Pairing a minibinder with a strand of 4-hydroxybenzoyl-CoA thioesterase

An exposed beta strand poses a particular chemical problem. Its backbone amides and carbonyls can hydrogen bond to a partner strand, but water satisfies them too, so a binder must both align with the backbone and fit the surrounding side chains. Here the strand belongs to 4-hydroxybenzoyl-CoA thioesterase from Litorivivens, and its partner is a minibinder of 64 residues. Every structure and every effect on binding described below is computed rather than measured.

The target sequence is: MSRVSIALPETFQYTTELPVLISQVNSGRHLGNDAVVSVLNEVRARFTRQQGLLENDPERGLMMVNADLAVVYQSEAHYGDILIASIAAVDFHRCGYDFVYRLTDKASGRGIAVAKTAHILLDQTTGKPLSEPAGYFDCLR

The starting binder sequence is: SEFLERAEELLEFAKENEDVLVLELENYLEGTLITYDKKKGEFKPYSADGIDEELKELFAKVIG

A model of the two together, with the target as the first chain:
């Protein structure tokens, strides 16, 4: 297997369908880069909501921040296409975890994009990384 | 730096895989990003920390 900068898990924890909207298509008539990031944000929000993770908990002084993003575009998607969007939490550590994503075209099965975001738990008051409160990430494991 | 190492890995992946169209890598905390559009042959580095020249040199090294 070739070395891949974004390692995909054997199985994804959550999969949903998202249509490519006309507002997401750029002048080249395909899904634009900014729109892909919005798709990733939507998939992440659906997954974390379903799992019960609070990404922003001001009453507990906790905030998850997205520290970085890597996206590899593989194929174009067009208005009217249905994306199969899959996500999993990986690379858990003391202060956070990463999400890996896969977008494929439902009709053809072609790979549209793979991505990875890094998420760090911060203390809202100090802005410093905060160690996971006991079991806080368990809903993603 | 960690960003340069990740950028190199992703550029190598994009070089080796013909089905990759565009690469984007961004560090939100340090304000550093690259976009590489293989179809257009366009590489766009940006760094608030001023490593743009290092990113250009890296691109030339990996992609040629």

In the starting model, the binder's first strand runs alongside the target strand. Backbone hydrogen bonds join binder Leu21 and Val22 to target Tyr73, binder Glu24 to target Val71, and binder Glu26 to target Leu69. Tyr28, in the following binder loop, extends the pairing to target Ala67. From the binder's first helix, Phe13 rests against target Val4 and Val72, and Arg6 forms a salt bridge with target Asp68. Each trial alters the baseline, meaning the best design so far, and is compared with it.

Trial 1 makes the substitution p.Val22Thr, and predicted affinity decreases. Binder Val22 lies against the ring of target Tyr73. Threonine has nearly the same shape but exchanges a methyl for a hydroxyl, which may be costly to shield from water. The model cannot place this variant reliably, so its contacts are unknown.

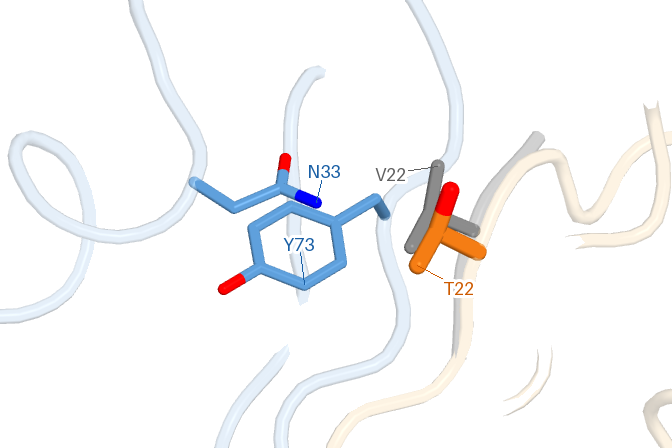
The p.Val22Thr site, with the old side chain in gray, the new one in orange, and target Asn33 and Tyr73 in blue. Here and below, any dashes link polar atoms that lie close in one sampled model; the text follows the consensus of the predictions, so the two can differ.

Trial 2 combines p.Asp19Thr with p.Val22Leu and gives a poorer predicted binder. Asp19, in a binder loop, only grazes target Tyr73 and Gln74. Leucine keeps position 22 nonpolar but moves its branch point outward, perhaps fitting awkwardly against Tyr73. No dependable complex emerges, and the effects of the two substitutions cannot be separated.

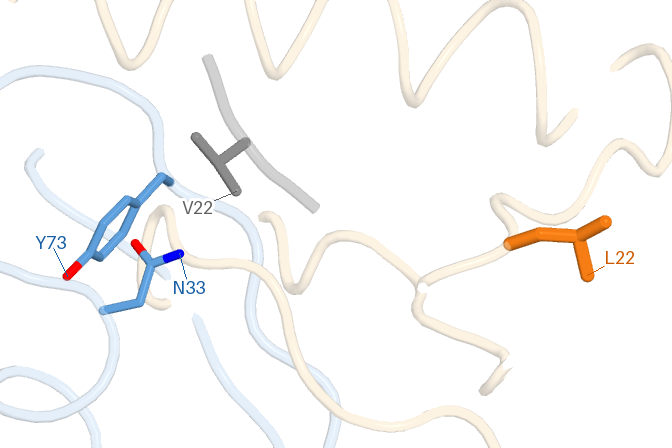
The p.Val22Leu substitution, overlaid on the baseline pose, beside target Asn33 and Tyr73.

With p.Glu24Val, in trial 3, the design is less likely to bind, by the model. Binder Glu24 pairs with target Val71 through its backbone. Valine could make the same bond and generally suits strands, so the known contacts do not explain the loss. The variant's own placement is uncertain.

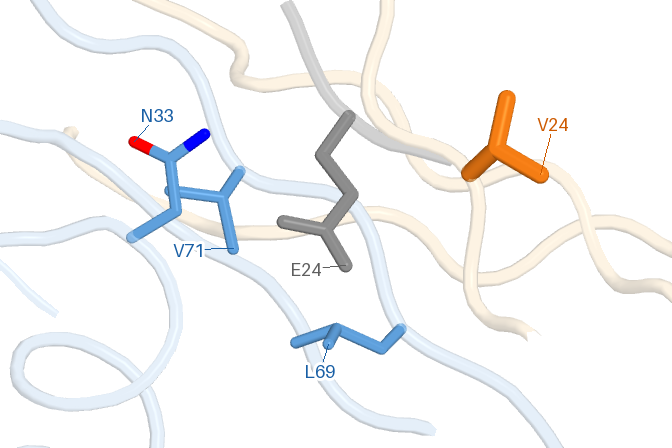
The p.Glu24Val substitution, overlaid on the baseline pose, near target Asn33, Leu69 and Val71.

Trial 4 introduces p.Glu24Asp and p.Leu25Gln, and predicted affinity falls. Binder Leu25 covers the methyl group of target Ala70, a role less suited to polar glutamine, while aspartate tends to be a poor strand former. Either could matter, but there is no trustworthy bound structure to examine.

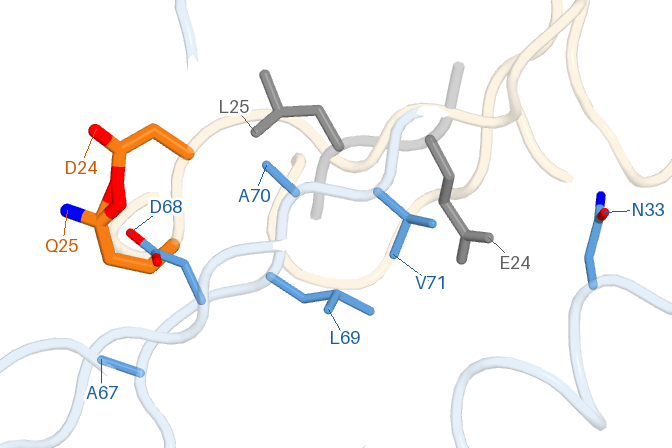
The p.Glu24Asp and p.Leu25Gln substitutions, overlaid on the baseline pose, with target Asn33 and Ala67 through Val71.

The p.Glu24Met variant of trial 5 is a poorer predicted binder. Methionine keeps roughly the length of glutamate without its charge, yet the pairing with target Val71 can no longer be modelled with confidence. Length alone does not appear to replace glutamate in this baseline.

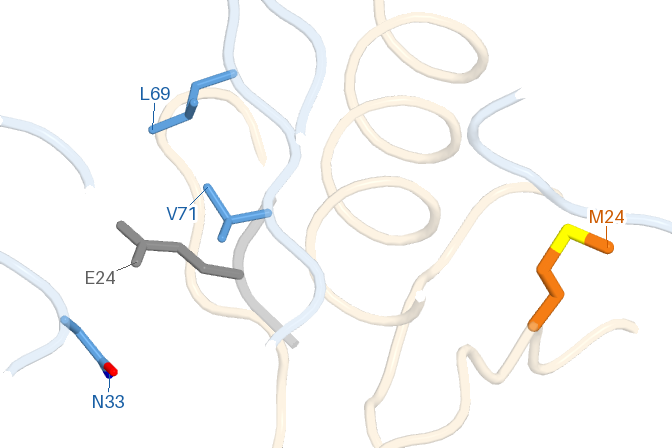
The p.Glu24Met substitution, overlaid on the baseline pose, near target Asn33, Leu69 and Val71.

In trial 6, p.Leu21Tyr lowers predicted affinity. Leu21 begins the binder strand, bonding to the backbone of target Tyr73 and lying against target Gln74 and Ser75. A broad, rigid ring may fit this loop less easily, although the variant's position is too uncertain to confirm a clash.

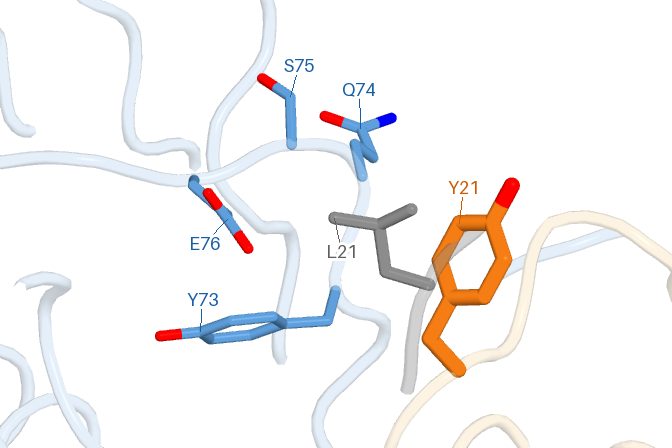
The p.Leu21Tyr site beside target Tyr73, Gln74, Ser75 and Glu76.

Trial 7 tests p.Glu26Trp, which makes binding less likely, by the model. Binder Glu26 meets target Leu69 through a backbone hydrogen bond. Tryptophan offers a large nonpolar surface, but no well-defined complex results, and the original contact does not reveal why.

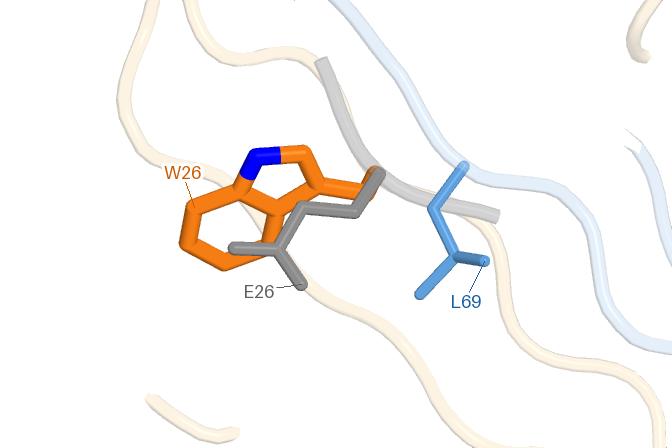
The p.Glu26Trp substitution, overlaid on the baseline pose, next to target Leu69.

Trial 8 pairs p.Leu10Val with p.Glu26Leu, and predicted affinity decreases. Binder Leu10 reaches from the helix to target Ser5, and valine is both shorter and less favorable in helices. Leucine at position 26 removes a charge opposite target Leu69. The model leaves the binding arrangement unresolved, and either substitution could be responsible.

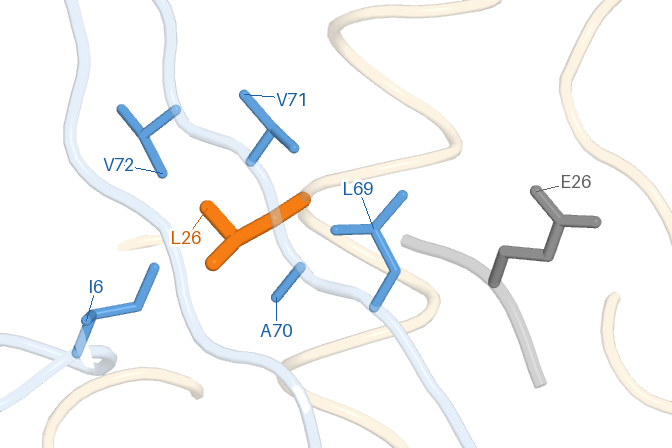
The p.Glu26Leu substitution, overlaid on the baseline pose, with target Ile6 and Leu69 through Val72.

Trial 9, p.Val20Ile, yields a poorer predicted binder. Val20 sits in the loop before the binder strand and touches target Val72. Isoleucine adds only a methylene group, so space there may be limited, but the variant has no reliable placement to test that idea. The starting design remains the baseline.

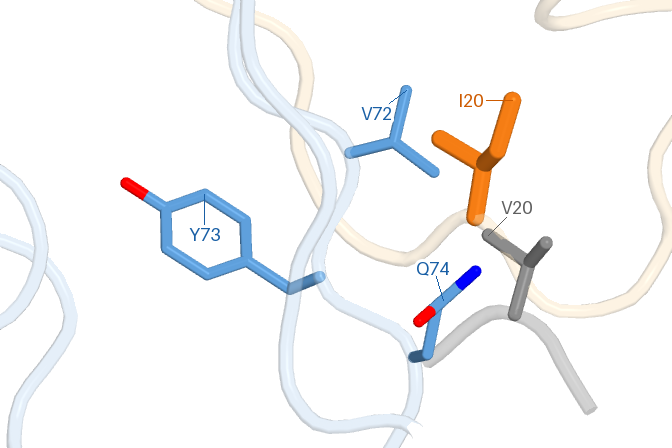
The p.Val20Ile site near target Val72, Tyr73 and Gln74.

Trial 10 makes the substitution p.Val22Met, and predicted affinity increases greatly. Like valine, binder Met22 bonds to the backbone of target Tyr73 and rests against that residue. Elsewhere, a salt bridge between binder Lys39 and target Glu76 disappears, so it seems dispensable. The contacts alone do not account for so large a gain. Plausibly, the flexible, unbranched methionine molds to the aromatic ring better than the branched side chains tried here. This variant becomes the baseline.

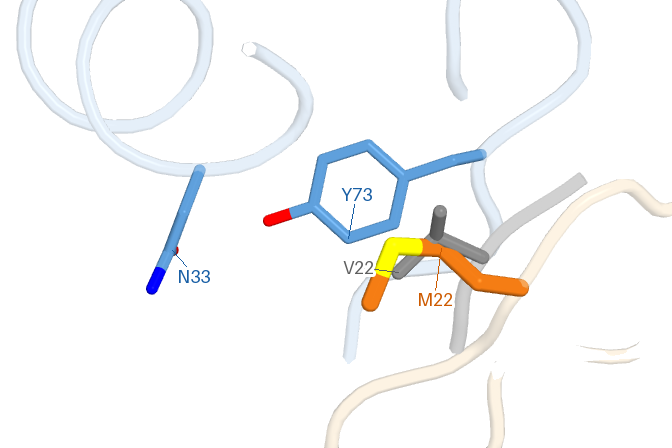
The p.Val22Met site beside target Asn33 and Tyr73.

Trial 11 combines p.Glu9Trp with p.Phe13Ser and gives a far poorer predicted binder. In the baseline, binder Phe13 spans target Val4, Ser5 and Val72, linking the target's amino-terminal segment to its strand. Serine retains only the contact with Ser5. Binder Trp9 also reaches Ser5, whereas Glu9 has no steady target partner. Loss of the ring at position 13 is a likely cause, though this trial does not isolate it.

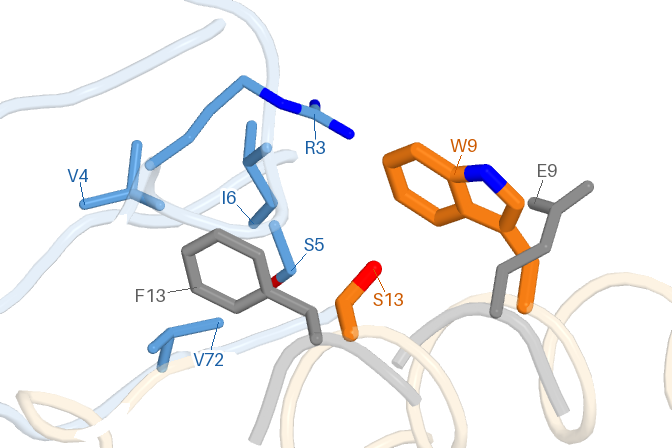
The p.Glu9Trp and p.Phe13Ser sites with target Arg3 through Ile6 and Val72.

In trial 12, p.Phe13Tyr makes the design more likely to bind, by the model. Binder Tyr13 stays against target Val4 and Ser5, although the contact with Val72 drops out. Tyrosine preserves the flat aromatic face, and its hydroxyl may suit a partly exposed site, but no new hydrogen bond appears to explain the gain. Tyr13 joins Met22 in the baseline.

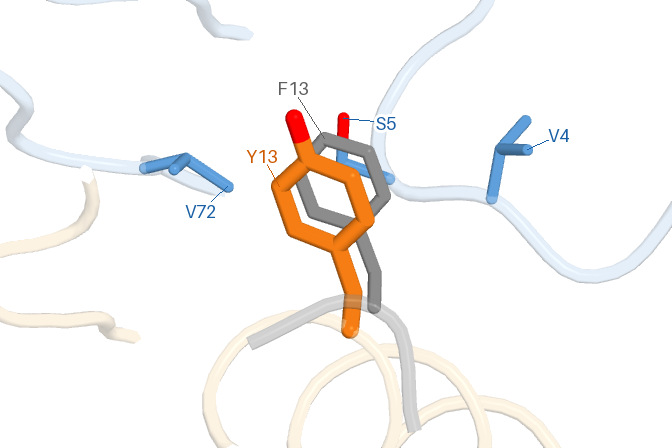
The p.Phe13Tyr site with target Val4, Ser5 and Val72.

With p.Met22Phe, in trial 13, predicted affinity decreases sharply. Binder Met22 now touches target Asn33 as well as Tyr73, and phenylalanine keeps these partners and the backbone bond to Tyr73. The difference presumably lies in the quality of the fit, since a rigid ring cannot bend as methionine does. Nonpolar bulk alone does not seem sufficient here, and Met22 stays.

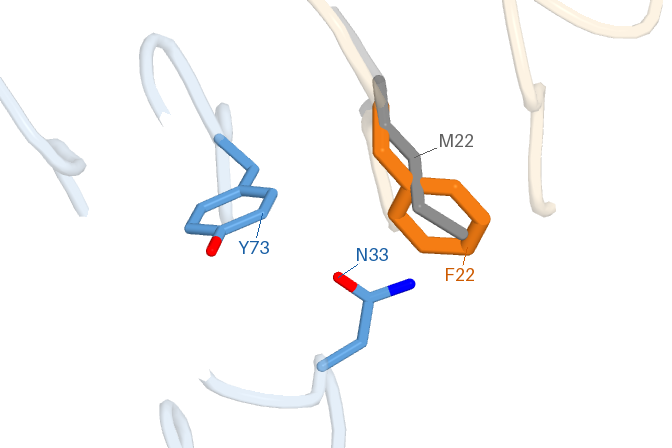
The p.Met22Phe site beside target Asn33 and Tyr73.

Trial 14 introduces p.Leu23Val and p.Leu29Met, producing a better predicted binder. On the binder strand, Leu23 only brushes target Val71 and Tyr73, whereas Val23 settles against target Val72. Binder Tyr13 also gains contact with Val72. In the binder loop, Met29 covers target Ala67 as leucine does. The smaller, strand-favoring valine may let the helix and strand close around Val72, but the improvement can be credited only to the pair. Both substitutions enter the baseline.

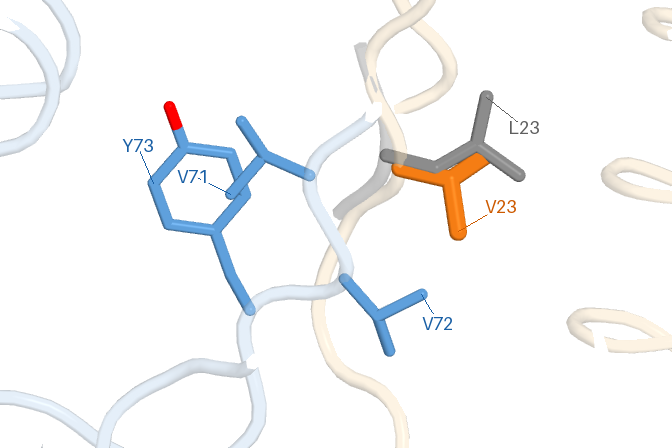
The p.Leu23Val site with target Val71, Val72 and Tyr73.

Trial 15 tests p.Glu24Leu, and predicted affinity is essentially unchanged. In this baseline, binder Glu24 makes a hydrogen bond to target Tyr73 in addition to its backbone pairing with Val71. Leucine keeps the pairing and trades the Tyr73 bond for nonpolar contact with target Leu69 and Val71. The exchange appears roughly even, and the baseline retains Glu24.

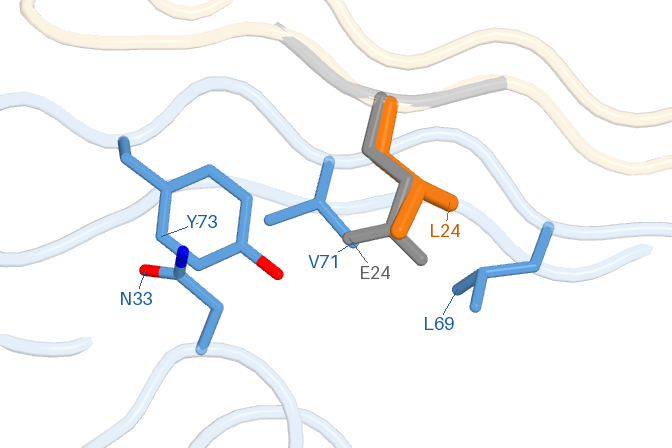
The p.Glu24Leu site with target Asn33, Leu69, Val71 and Tyr73.

The p.Tyr13Gln variant of trial 16 is much less likely to bind, by the model. Binder Tyr13 now lies across target Arg3, Val4, Ser5 and Val72. Glutamine touches only Ser5, to which it hydrogen bonds, while binder Leu10 picks up contacts with Ser5 and Val72. These additions apparently cannot replace the broad surface of the ring.

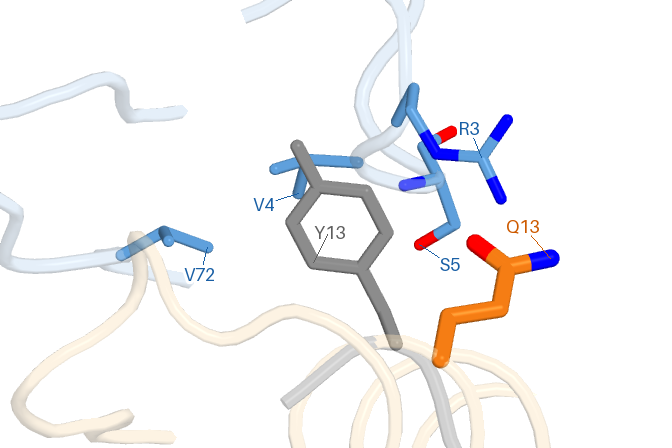
The p.Tyr13Gln site with target Arg3, Val4, Ser5 and Val72.

Trial 17 pairs p.Glu24Val with p.Tyr28Phe and gives a comparable predicted binder. Binder Val24 keeps the backbone bond to target Val71 and leans against Tyr73 instead of hydrogen bonding to it. Binder Phe28 reproduces the tyrosine's contacts along target Asn66 through Leu69, including the backbone bond to Ala67. The hydroxyl therefore seems to contribute little, unless the two substitutions offset each other. Since p.Glu24Val alone lowers predicted affinity in trial 3, its effect probably depends on the rest of the binder. Neither substitution is carried forward.

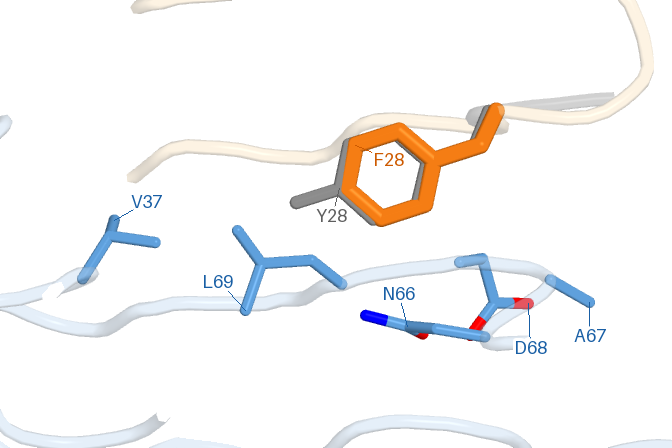
The p.Tyr28Phe site with target Val37 and Asn66 through Leu69.

In trial 18, p.Tyr13Met causes a large decrease in predicted affinity. Binder Met13 still reaches target Ser5 and Val72 but loses the tyrosine's contacts with Arg3 and Val4. Every nonaromatic residue tried at this position gives up Val4, which suggests that a ring is valuable for covering the target's amino-terminal segment.

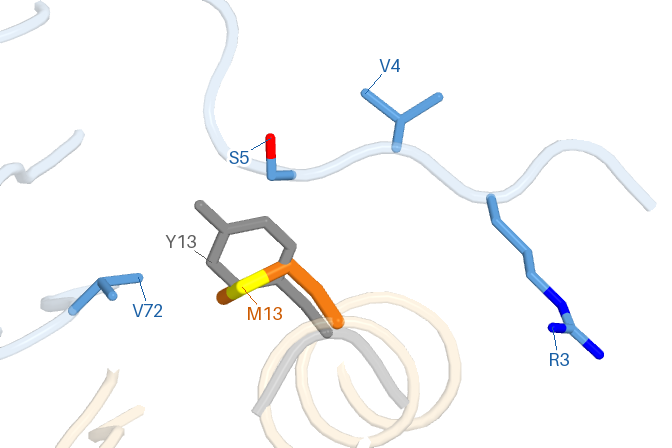
The p.Tyr13Met site with target Arg3, Val4, Ser5 and Val72.

The best design overall is the baseline established in trial 14, carrying p.Phe13Tyr, p.Val22Met, p.Leu23Val and p.Leu29Met. It is a far better predicted binder than the starting design, and its interface is modelled with confidence.

Its sequence is: SEFLERAEELLEYAKENEDVLMVELENYMEGTLITYDKKKGEFKPYSADGIDEELKELFAKVIG

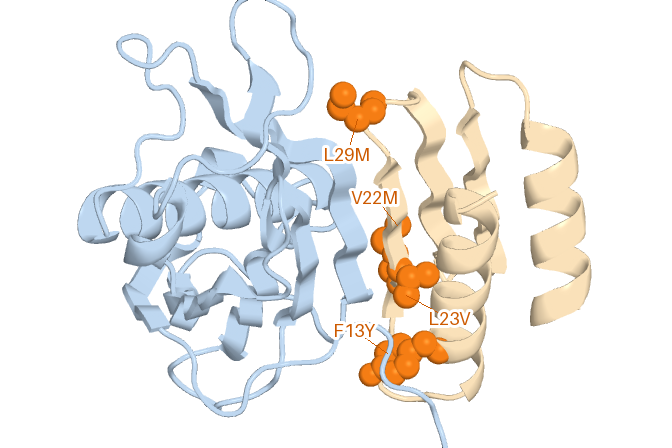
The whole final complex, with the target in pale blue, the binder in pale orange, and side chains that differ from the start as orange spheres.

For this target, the predictions favor a binder whose backbone pairs with the strand from Ala67 to Tyr73, using binder positions 21, 22, 24, 26 and 28. On that framework, the clearest preferences are a flexible, unbranched methionine at position 22, against target Tyr73 and Asn33, and an aromatic ring at position 13, preferably tyrosine, across target Arg3 to Ser5 and Val72. Binder Val23 and Met29 are favored together, facing target Val72 and Ala67 respectively. Binder Val20, Leu21, Leu25 and a ring at position 28 complete the contact surface, while binder Arg6, never varied here, pairs its charge with target Asp68.

The predictions disfavor nonaromatic residues at binder position 13, threonine or phenylalanine at 22, and the larger side chains tried at 20 and 21. They also favor keeping Glu26, since both variants with a nonpolar residue there fare worse. Position 24 tolerates leucine or valine in the improved designs tested, but neither offers a predicted advantage over glutamate.